A binder for large ribosomal subunit protein uL22 faces a mixed chemical problem at this site. The strands are rich in arginine and lysine, whose charged tips need water or polar partners, while the nonpolar side chains among them favor burial and the backbone edge offers hydrogen bonds. Every structure and outcome here comes from computation, with no assay behind it.

Target sequence: MEARAIARHIRMSPRKVRLVVDQIRGRSVNEAISVLTFSKKAAAVPVSKTLLSAIANAQDLADRDGDSVDVDELVVSRAFVDEGPTLKRWRARAMGRASPRRRRTSHITVEVTAKEN

Starting binder: DDDEYFVLLVIKLLKENGKKRFRIKVFYMRQDKNGEPQIEEKLMEKEVSEDEYNDTLNEAIDLAVDYLKERGLPEDNIYMMDEGDVPFEDWN

Modelled complex:
């Protein structure tokens, strides 16, 4: 069984988000939650939300089969960040007074699966 | 004399009885050489609660990306405009 969640258009640069995502890849879900809960990084918030969504998706899949998933047996099998579009602030003619600020966005993917032995 | 085409997201914070609501409009824009922007098409307008704001904004960005891709335009031709007290600080 595998389940995943994607958080799109997170308003943080991929580099900042990858620092956090790299800390949870391959860990048990319980370890990952602990890492994210005690992290001081701002990216821990969207990554944590994405992990929780992947867990809920795993539970939904099991429920559809008339079963349940043991969260203690889940691991973060994949976790990665893709670059989203760059967003800019629009200011009427004010562009002549200051350069528009450019903000990169990220797409976070977290995939969980049951442990093998 | 090349016109510039882009998508503009216009966001307004609405305060109703102490609750925050947001109005999000999405426009396909054309700006000619003389700098006067024109609305070519209104792609979306929604008014949502604070809880729905991020999901609605993400929908607007997806729409903008798809619209630009269909026209062979750069995906980073997306602009946001604040029509009030919209907090953009979380754009870190």
């Amino acid at each position: 069984m595998e389940a995943r969640a994607i958080a799109r258009h997170i308003r943080m640069s991929p580099r900042k988000v990858r620092l956090v995502v790299d800390q949870i890849r391959g860990r048990s879900v319980n370890e990952a939650i602990s890492v994210l809960t005690f992290s001081k990084k701002a990216a821990a918030v969207p990554v944590s939300k994405t992990l929780l969504s992947a867990i809920a998706n795993a539970q939904d899949l099991a429920d559809r089969d008339g079963d349940s998933v043991d969260v203690d047996e889940l691991v973060v099998s994949r976790a990665f960040v893709d670059e989203g579009p760059t967003l800019k602030r629009w200011r009427a003619r004010a562009m002549g007074r200051a350069s528009p600020r450019r903000r990169r966005t990220s797409h976070i993917t977290v995939e969980v699966t049951a442990k093998e032995n | 004399d090349d016109d510039e085409y882009f998508v503009l997201l216009v966001i307004k914070l609405l305060k109703e009885n102490g609750k925050k609501r947001f109005r999000i409009k999405v426009f396909y824009m054309r700006q000619d050489k003389n700098g006067e922007p024109q609305i070519e098409e209104k792609l979306m307008e929604k008014e949502v609660s604070e809880d729905e704001y991020n999901d609605t904004l993400n929908e607007a960005i997806d729409l903008a990306v798809d619209y630009l891709k269909e026209r062979g335009l750069p995906e980073d031709n997306i602009y946001m405009m604040d029509e009030g007290d919209v907090p953009f600080e979380d754009w870190n």

In the starting model, the binder's fourth strand pairs with the target backbone at K88 and W90, through binder I78 and M80. Binder F6, L8, P37, Y79 and M81 gather around target W90, and the first helix lies against target R8, H9, R11, P85 and L87. All edits are to the binder. Each variant is compared with the parent sequence, the best design up to that point.

L13→A/D76→E/I78→V/Y79→I ranks worse. In the parent, binder I78 rests against target L87, and Y79 against target K88 and W90. Shrinking both strand residues may loosen that fit, but the variant cannot be placed reliably, and no single edit can be blamed.

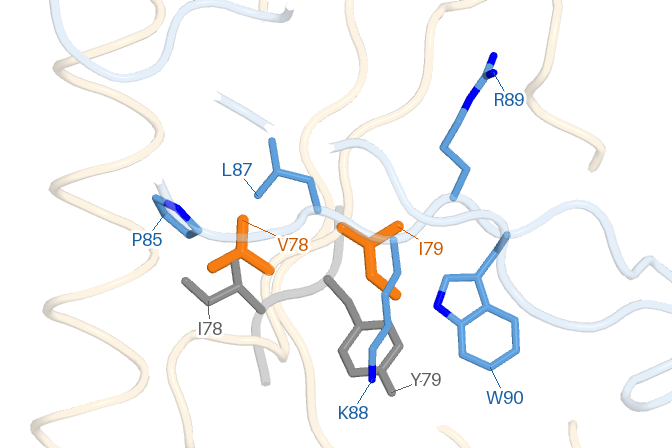
Y79→I and I78→V beside target L87, K88 and W90, with old side chains gray, new ones orange and target residues blue. Only one of the repeated predictions is pictured each time, with dashes for its possible hydrogen bonds; the text follows the consensus of the predictions, so the two can differ.

With K33→E/Y79→W/F88→I/W91→L, predicted affinity is lower. The strand tyrosine facing target K88 and W90 becomes bulkier, while the three edited loop residues had little or no contact. The new binding geometry is too uncertain to show a cause.

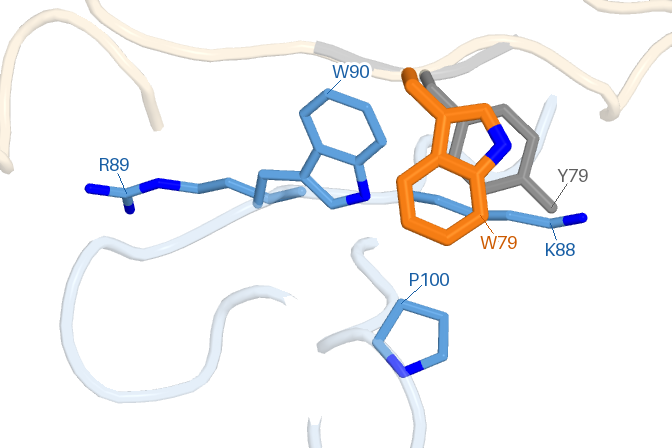
Y79→W with target K88, R89, W90 and P100.

F6→W/G35→E/P37→W/W91→L is expected to hurt. Binder F6, on the first strand, and P37, in a loop, both lie against target W90. Two added indole rings might crowd that space, although there is no dependable pose to confirm it.

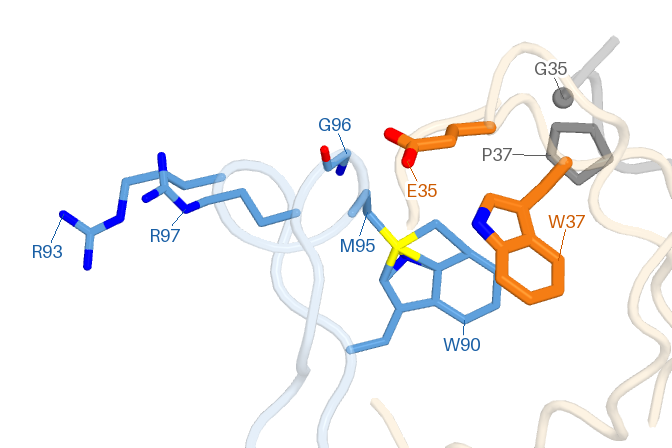
P37→W and G35→E near target W90, R93 and M95.

N58→R/D62→Q ranks better and becomes the parent sequence. On the first helix, R58 keeps the asparagine's hydrogen bond to the target R8 backbone and its contact with target H9, trading a hydrogen bond to target R11 for packing against target I10. Binder Q62 gives up the salt bridge to target R8 but keeps the hydrogen bond to H9 and now also leans on it. The longer side chains may cover this strand well enough to outweigh the lost charge pair; their separate contributions are unknown.

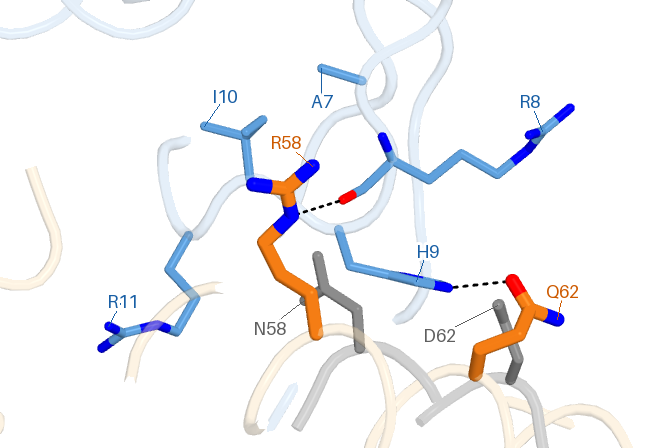
N58→R and D62→Q along target R8, H9, I10 and R11.

F88→I leaves the ranking about level and is not kept. The loop phenylalanine's contact with target R89 disappears, while binder W91 settles against target R11, perhaps in compensation.

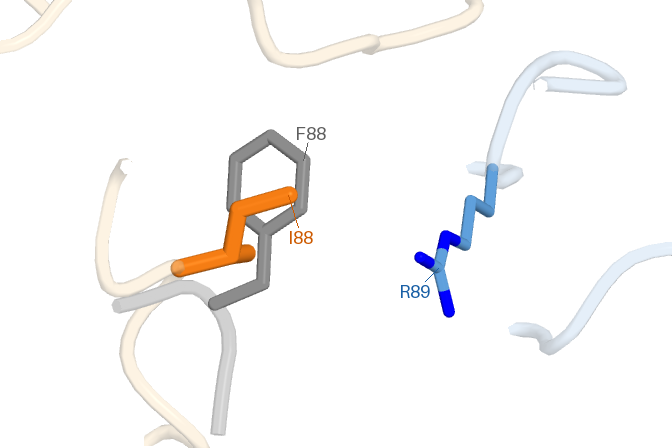
F88→I next to target R89.

For N77→D/Y79→I/M81→K/W91→Q, the modelled interaction gets much weaker. Binder Y79 and M81 both cover target W90 in the parent. Removing an aromatic ring and introducing a charge there plausibly spoils the indole's surroundings, but this variant yields no trustworthy arrangement to inspect.

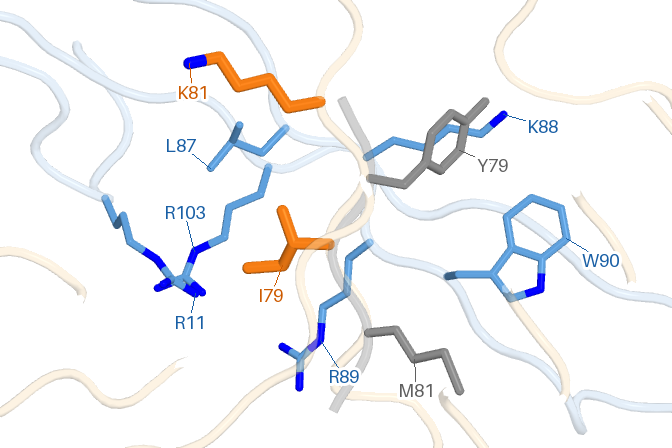
Y79→I and M81→K with target K88, R89 and W90.

N54→D/Y79→W makes no clear difference to predicted affinity, so the parent stays. Helix position 54 turns its hydrogen bond with target R11 into a salt bridge. Binder W79 retains target K88 and W90 and reaches target P100 as well. Both changes look useful, so the contacts alone do not explain the tie.

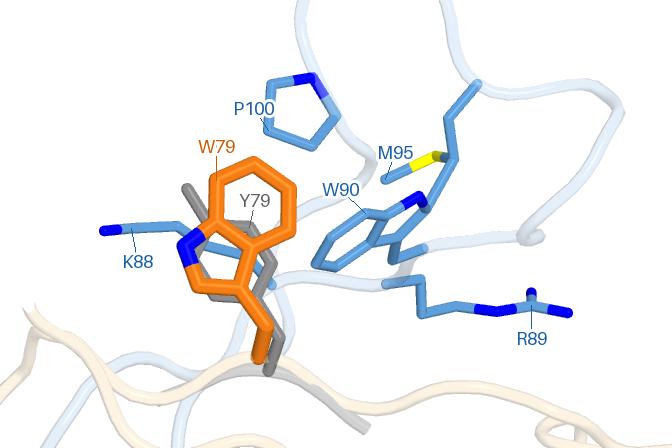
Y79→W among target K88, W90, M95 and P100.

N54→Q/M81→Y is expected to reduce affinity. One edit lengthens the amide that bonds to target R11; the other puts a rigid ring in place of the flexible methionine against target W90. Either could fit poorly, and the complex is too uncertain to distinguish them.

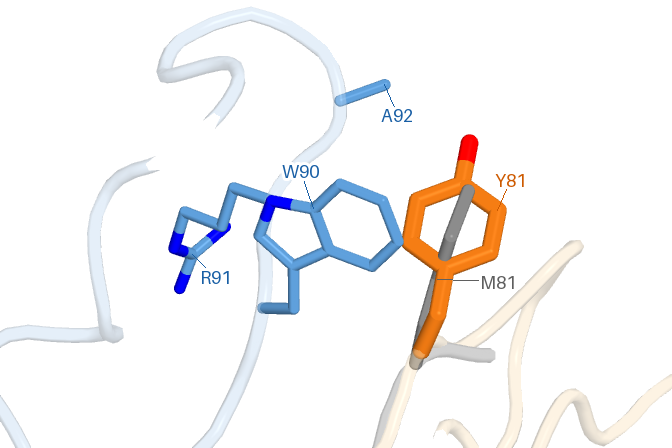
M81→Y near target W90, R91 and A92.

P37→Y/N77→E ranks below the parent. Binder P37 meets target W90, whereas N77 only grazes target K88. Replacing proline adds bulk and relaxes a backbone constraint, which may disturb the loop, though no reliable placement emerges.

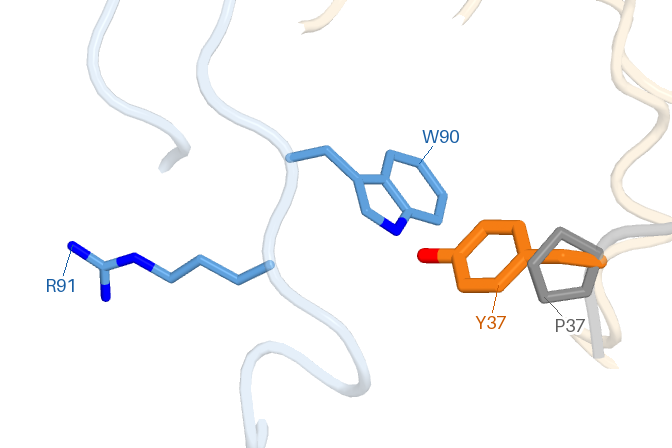
P37→Y, laid onto the earlier design's pose, beside target W90 and R91.

Predicted affinity drops with I61→M/E75→I/F88→K/N92→S. Binder I61 spans target H9 and L87 from the helix, and F88 lies against target R89. Methionine may fill the first space less snugly, and lysine may be repelled at the second. Both remain guesses without a credible pose.

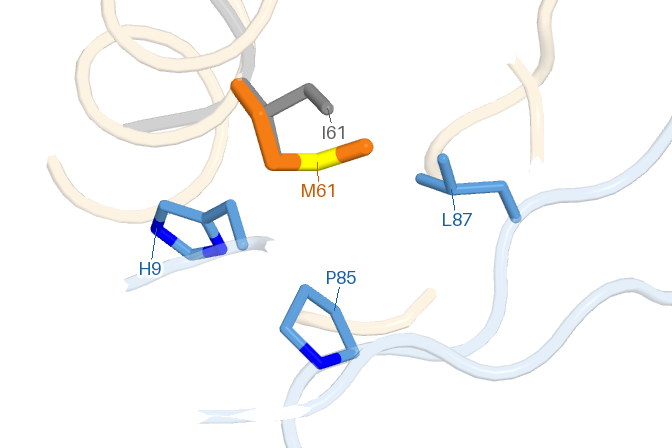
I61→M, overlaid on the earlier design's pose, with target H9, P85 and L87.

N54→D alone is expected to enhance affinity and is carried forward. The hydrogen bond to target R11 again becomes a salt bridge. Aspartate has nearly the shape of asparagine, so the likely benefit is complementary charge with the same reach. Since N54→D/Y79→W only ties with the same parent, the tryptophan appears to cancel this gain despite its extra contact.

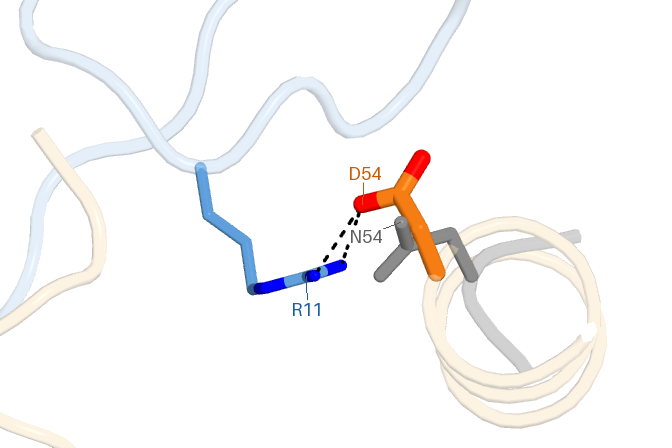
N54→D facing target R11.

With L9→I/D55→Y/M80→L/D85→E, the modelled interaction gets stronger, and all four edits enter the parent sequence. Binder L80 preserves the backbone bonds to target K88 and W90 but lacks methionine's contact with target L87. The other edited positions make no lasting target contact, and binder E89 loses a salt bridge to target R101. These changes do not account for the gain.

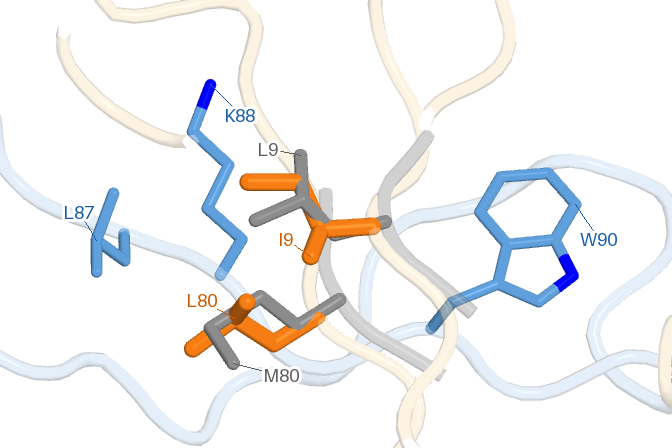
M80→L and L9→I with target L87, K88 and W90.

Y79→W/P87→D ranks worse. Binder W79 adds target R89, M95 and P100 to the tyrosine's partners, loop position 87 stays out of steady contact, and the binder shifts on the target. The larger ring may win its extra surface at the expense of the overall fit, though P87→D could contribute.

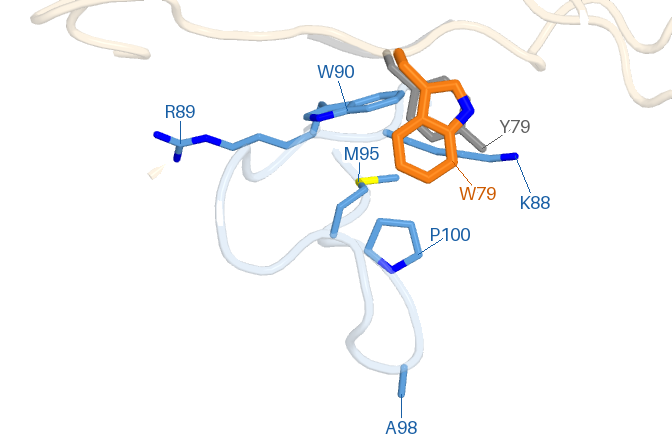
Y79→W amid target K88, R89, W90, M95 and P100.

L80→A/V86→W lowers predicted affinity. Binder A80 still makes the backbone bonds to target K88 and W90, and loop residue W86 gains a contact with target R89, so no lost contact explains the result. Alanine may support the strand less well, or tryptophan may strain the loop.

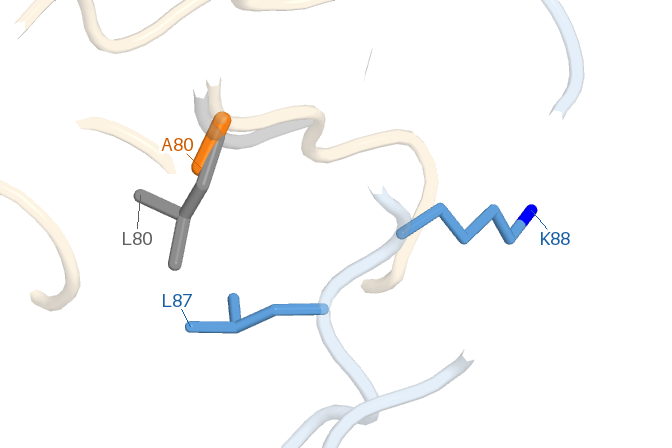
L80→A opposite target L87 and K88.

E75→Q/I78→V/L80→N/V86→I ranks far worse. Both binder residues that pair with the target backbone change: I78, which also touches target L87, is shortened, and L80 becomes polar. Weaker nonpolar support for the strand is a reasonable inference, but the variant has no well-defined binding mode.

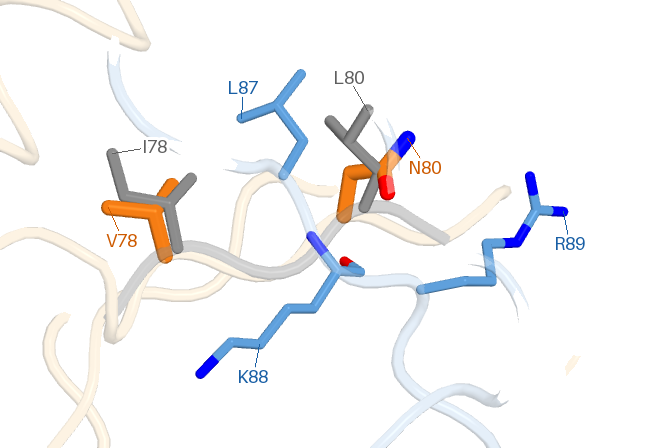
L80→N and I78→V alongside target L87, K88 and R89.

F6→V/N77→I/I78→T/Y79→W is expected to reduce affinity sharply. It removes one ring beside target W90, enlarges another, and introduces a hydroxyl where isoleucine met target L87. Both nonpolar patches may suffer, although the new contacts cannot be read with confidence.

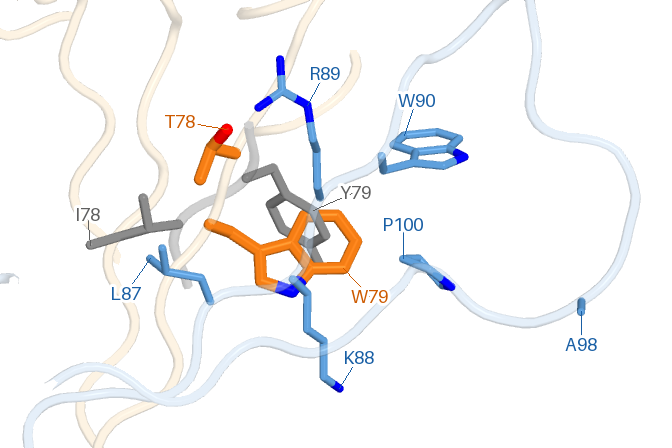
Y79→W and I78→T with target L87, K88, W90 and P100.

The single edit D76→M weakens the modelled interaction. This loop residue exchanges its contact with target P85 for packing and a backbone hydrogen bond at target K88. Elsewhere, binder W91 meets target R11, and binder R58 comes close to that same positive residue. This repulsion, or the loss of an acid near a basic surface, may outweigh the added packing.

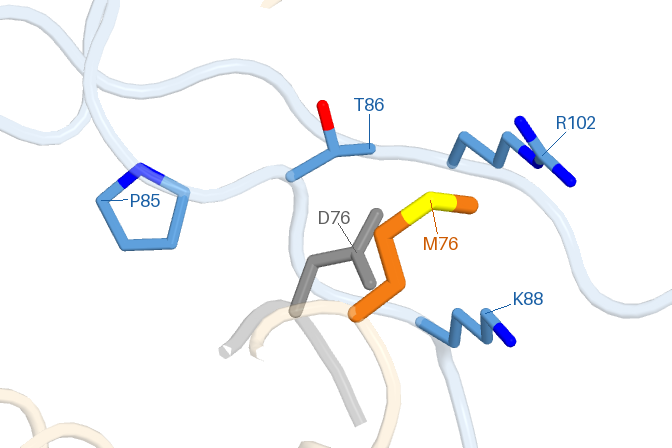
D76→M near target P85, T86, K88 and R102.

Predicted affinity is much lower for R58→Q/Y79→I. The edits replace the arginine lying along target H9 and I10 and the ring covering target K88 and W90. No secure pose results. Every variant containing Y79→I has lost, which casts suspicion on it without isolating it.

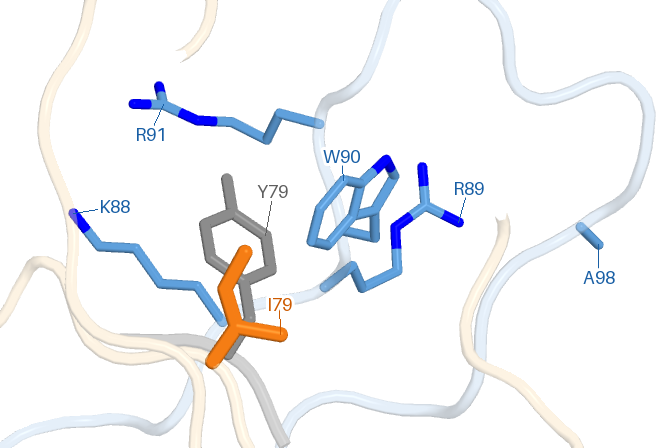
Y79→I beside target K88, R89 and W90.

E75→K/F88→I ranks far better and is kept. Binder K75 still only brushes target P85 but now also comes near target E83, while position 88 has no steady contact before or after. Binder D76 gains a hydrogen bond to the target T86 backbone, and binder E89 gains packing and a salt bridge with target R11. Reversing the charge near acidic E83 may help the loop settle. The earlier tie for F88→I points toward E75→K, but that test used a different parent, so credit stays with the pair.

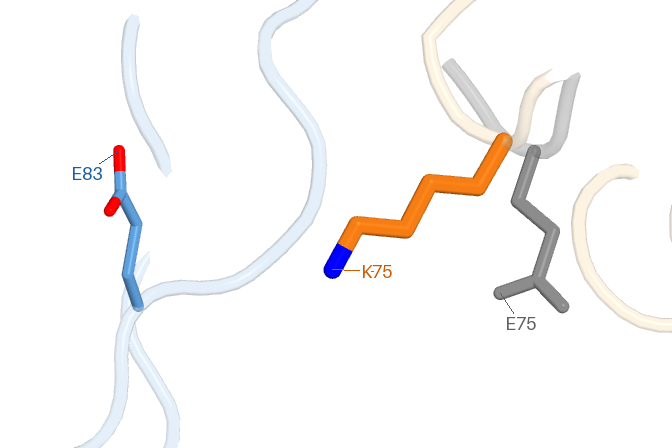
E75→K with target E83.

This variant is the best overall and ranks far above the start. It carries L9→I/N54→D/D55→Y/N58→R/D62→Q/E75→K/M80→L/D85→E/F88→I.

Final binder: DDDEYFVLIVIKLLKENGKKRFRIKVFYMRQDKNGEPQIEEKLMEKEVSEDEYDYTLREAIQLAVDYLKERGLPKDNIYLMDEGEVPIEDWN

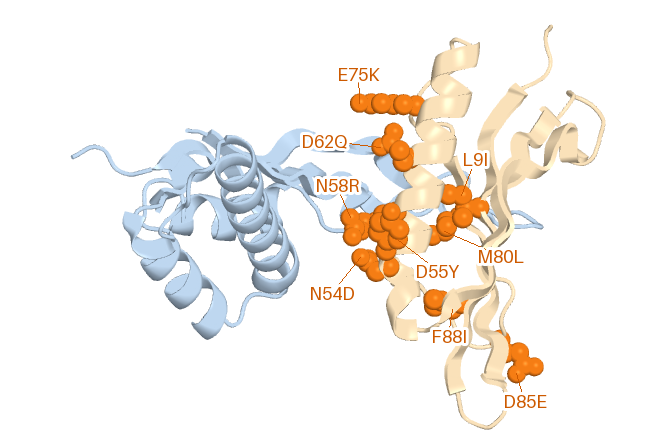
The whole final complex, with the target pale blue, the binder pale orange and side chains that differ from the start as orange spheres.

The predictions favor a binder strand that pairs with the target backbone at K88 and W90 and carries substantial nonpolar side chains: isoleucine at 78, against target P85 and L87, and leucine at 80. Around target W90, they favor keeping binder F6, L8, P37, Y79 and M81, a mix of aromatic and aliphatic surfaces.

On the helix, the preferred pattern is a short acid at 54 for target R11, the long polar pair R58 and Q62 around target H9, and nonpolar residues at 57, 61 and 65. In the loops, it includes lysine at 75 near target E83, aspartate at 76 for the target T86 backbone, and glutamate at 89 for target R11 and R103. Binder D90 adds a backbone hydrogen bond to target R103, and binder W91 spreads across target L87 to R89 and R101 to R103.

The predictions disfavor methionine at binder 76. Less directly, because the edits come in groups, they disfavor tryptophan or isoleucine at 79, smaller or polar residues at 78 and 80, and bulkier rings or a new charge around target W90. They favor matching charge to the nearest target residues over simply making the binder more acidic, and extra contacts alone do not ensure higher predicted affinity.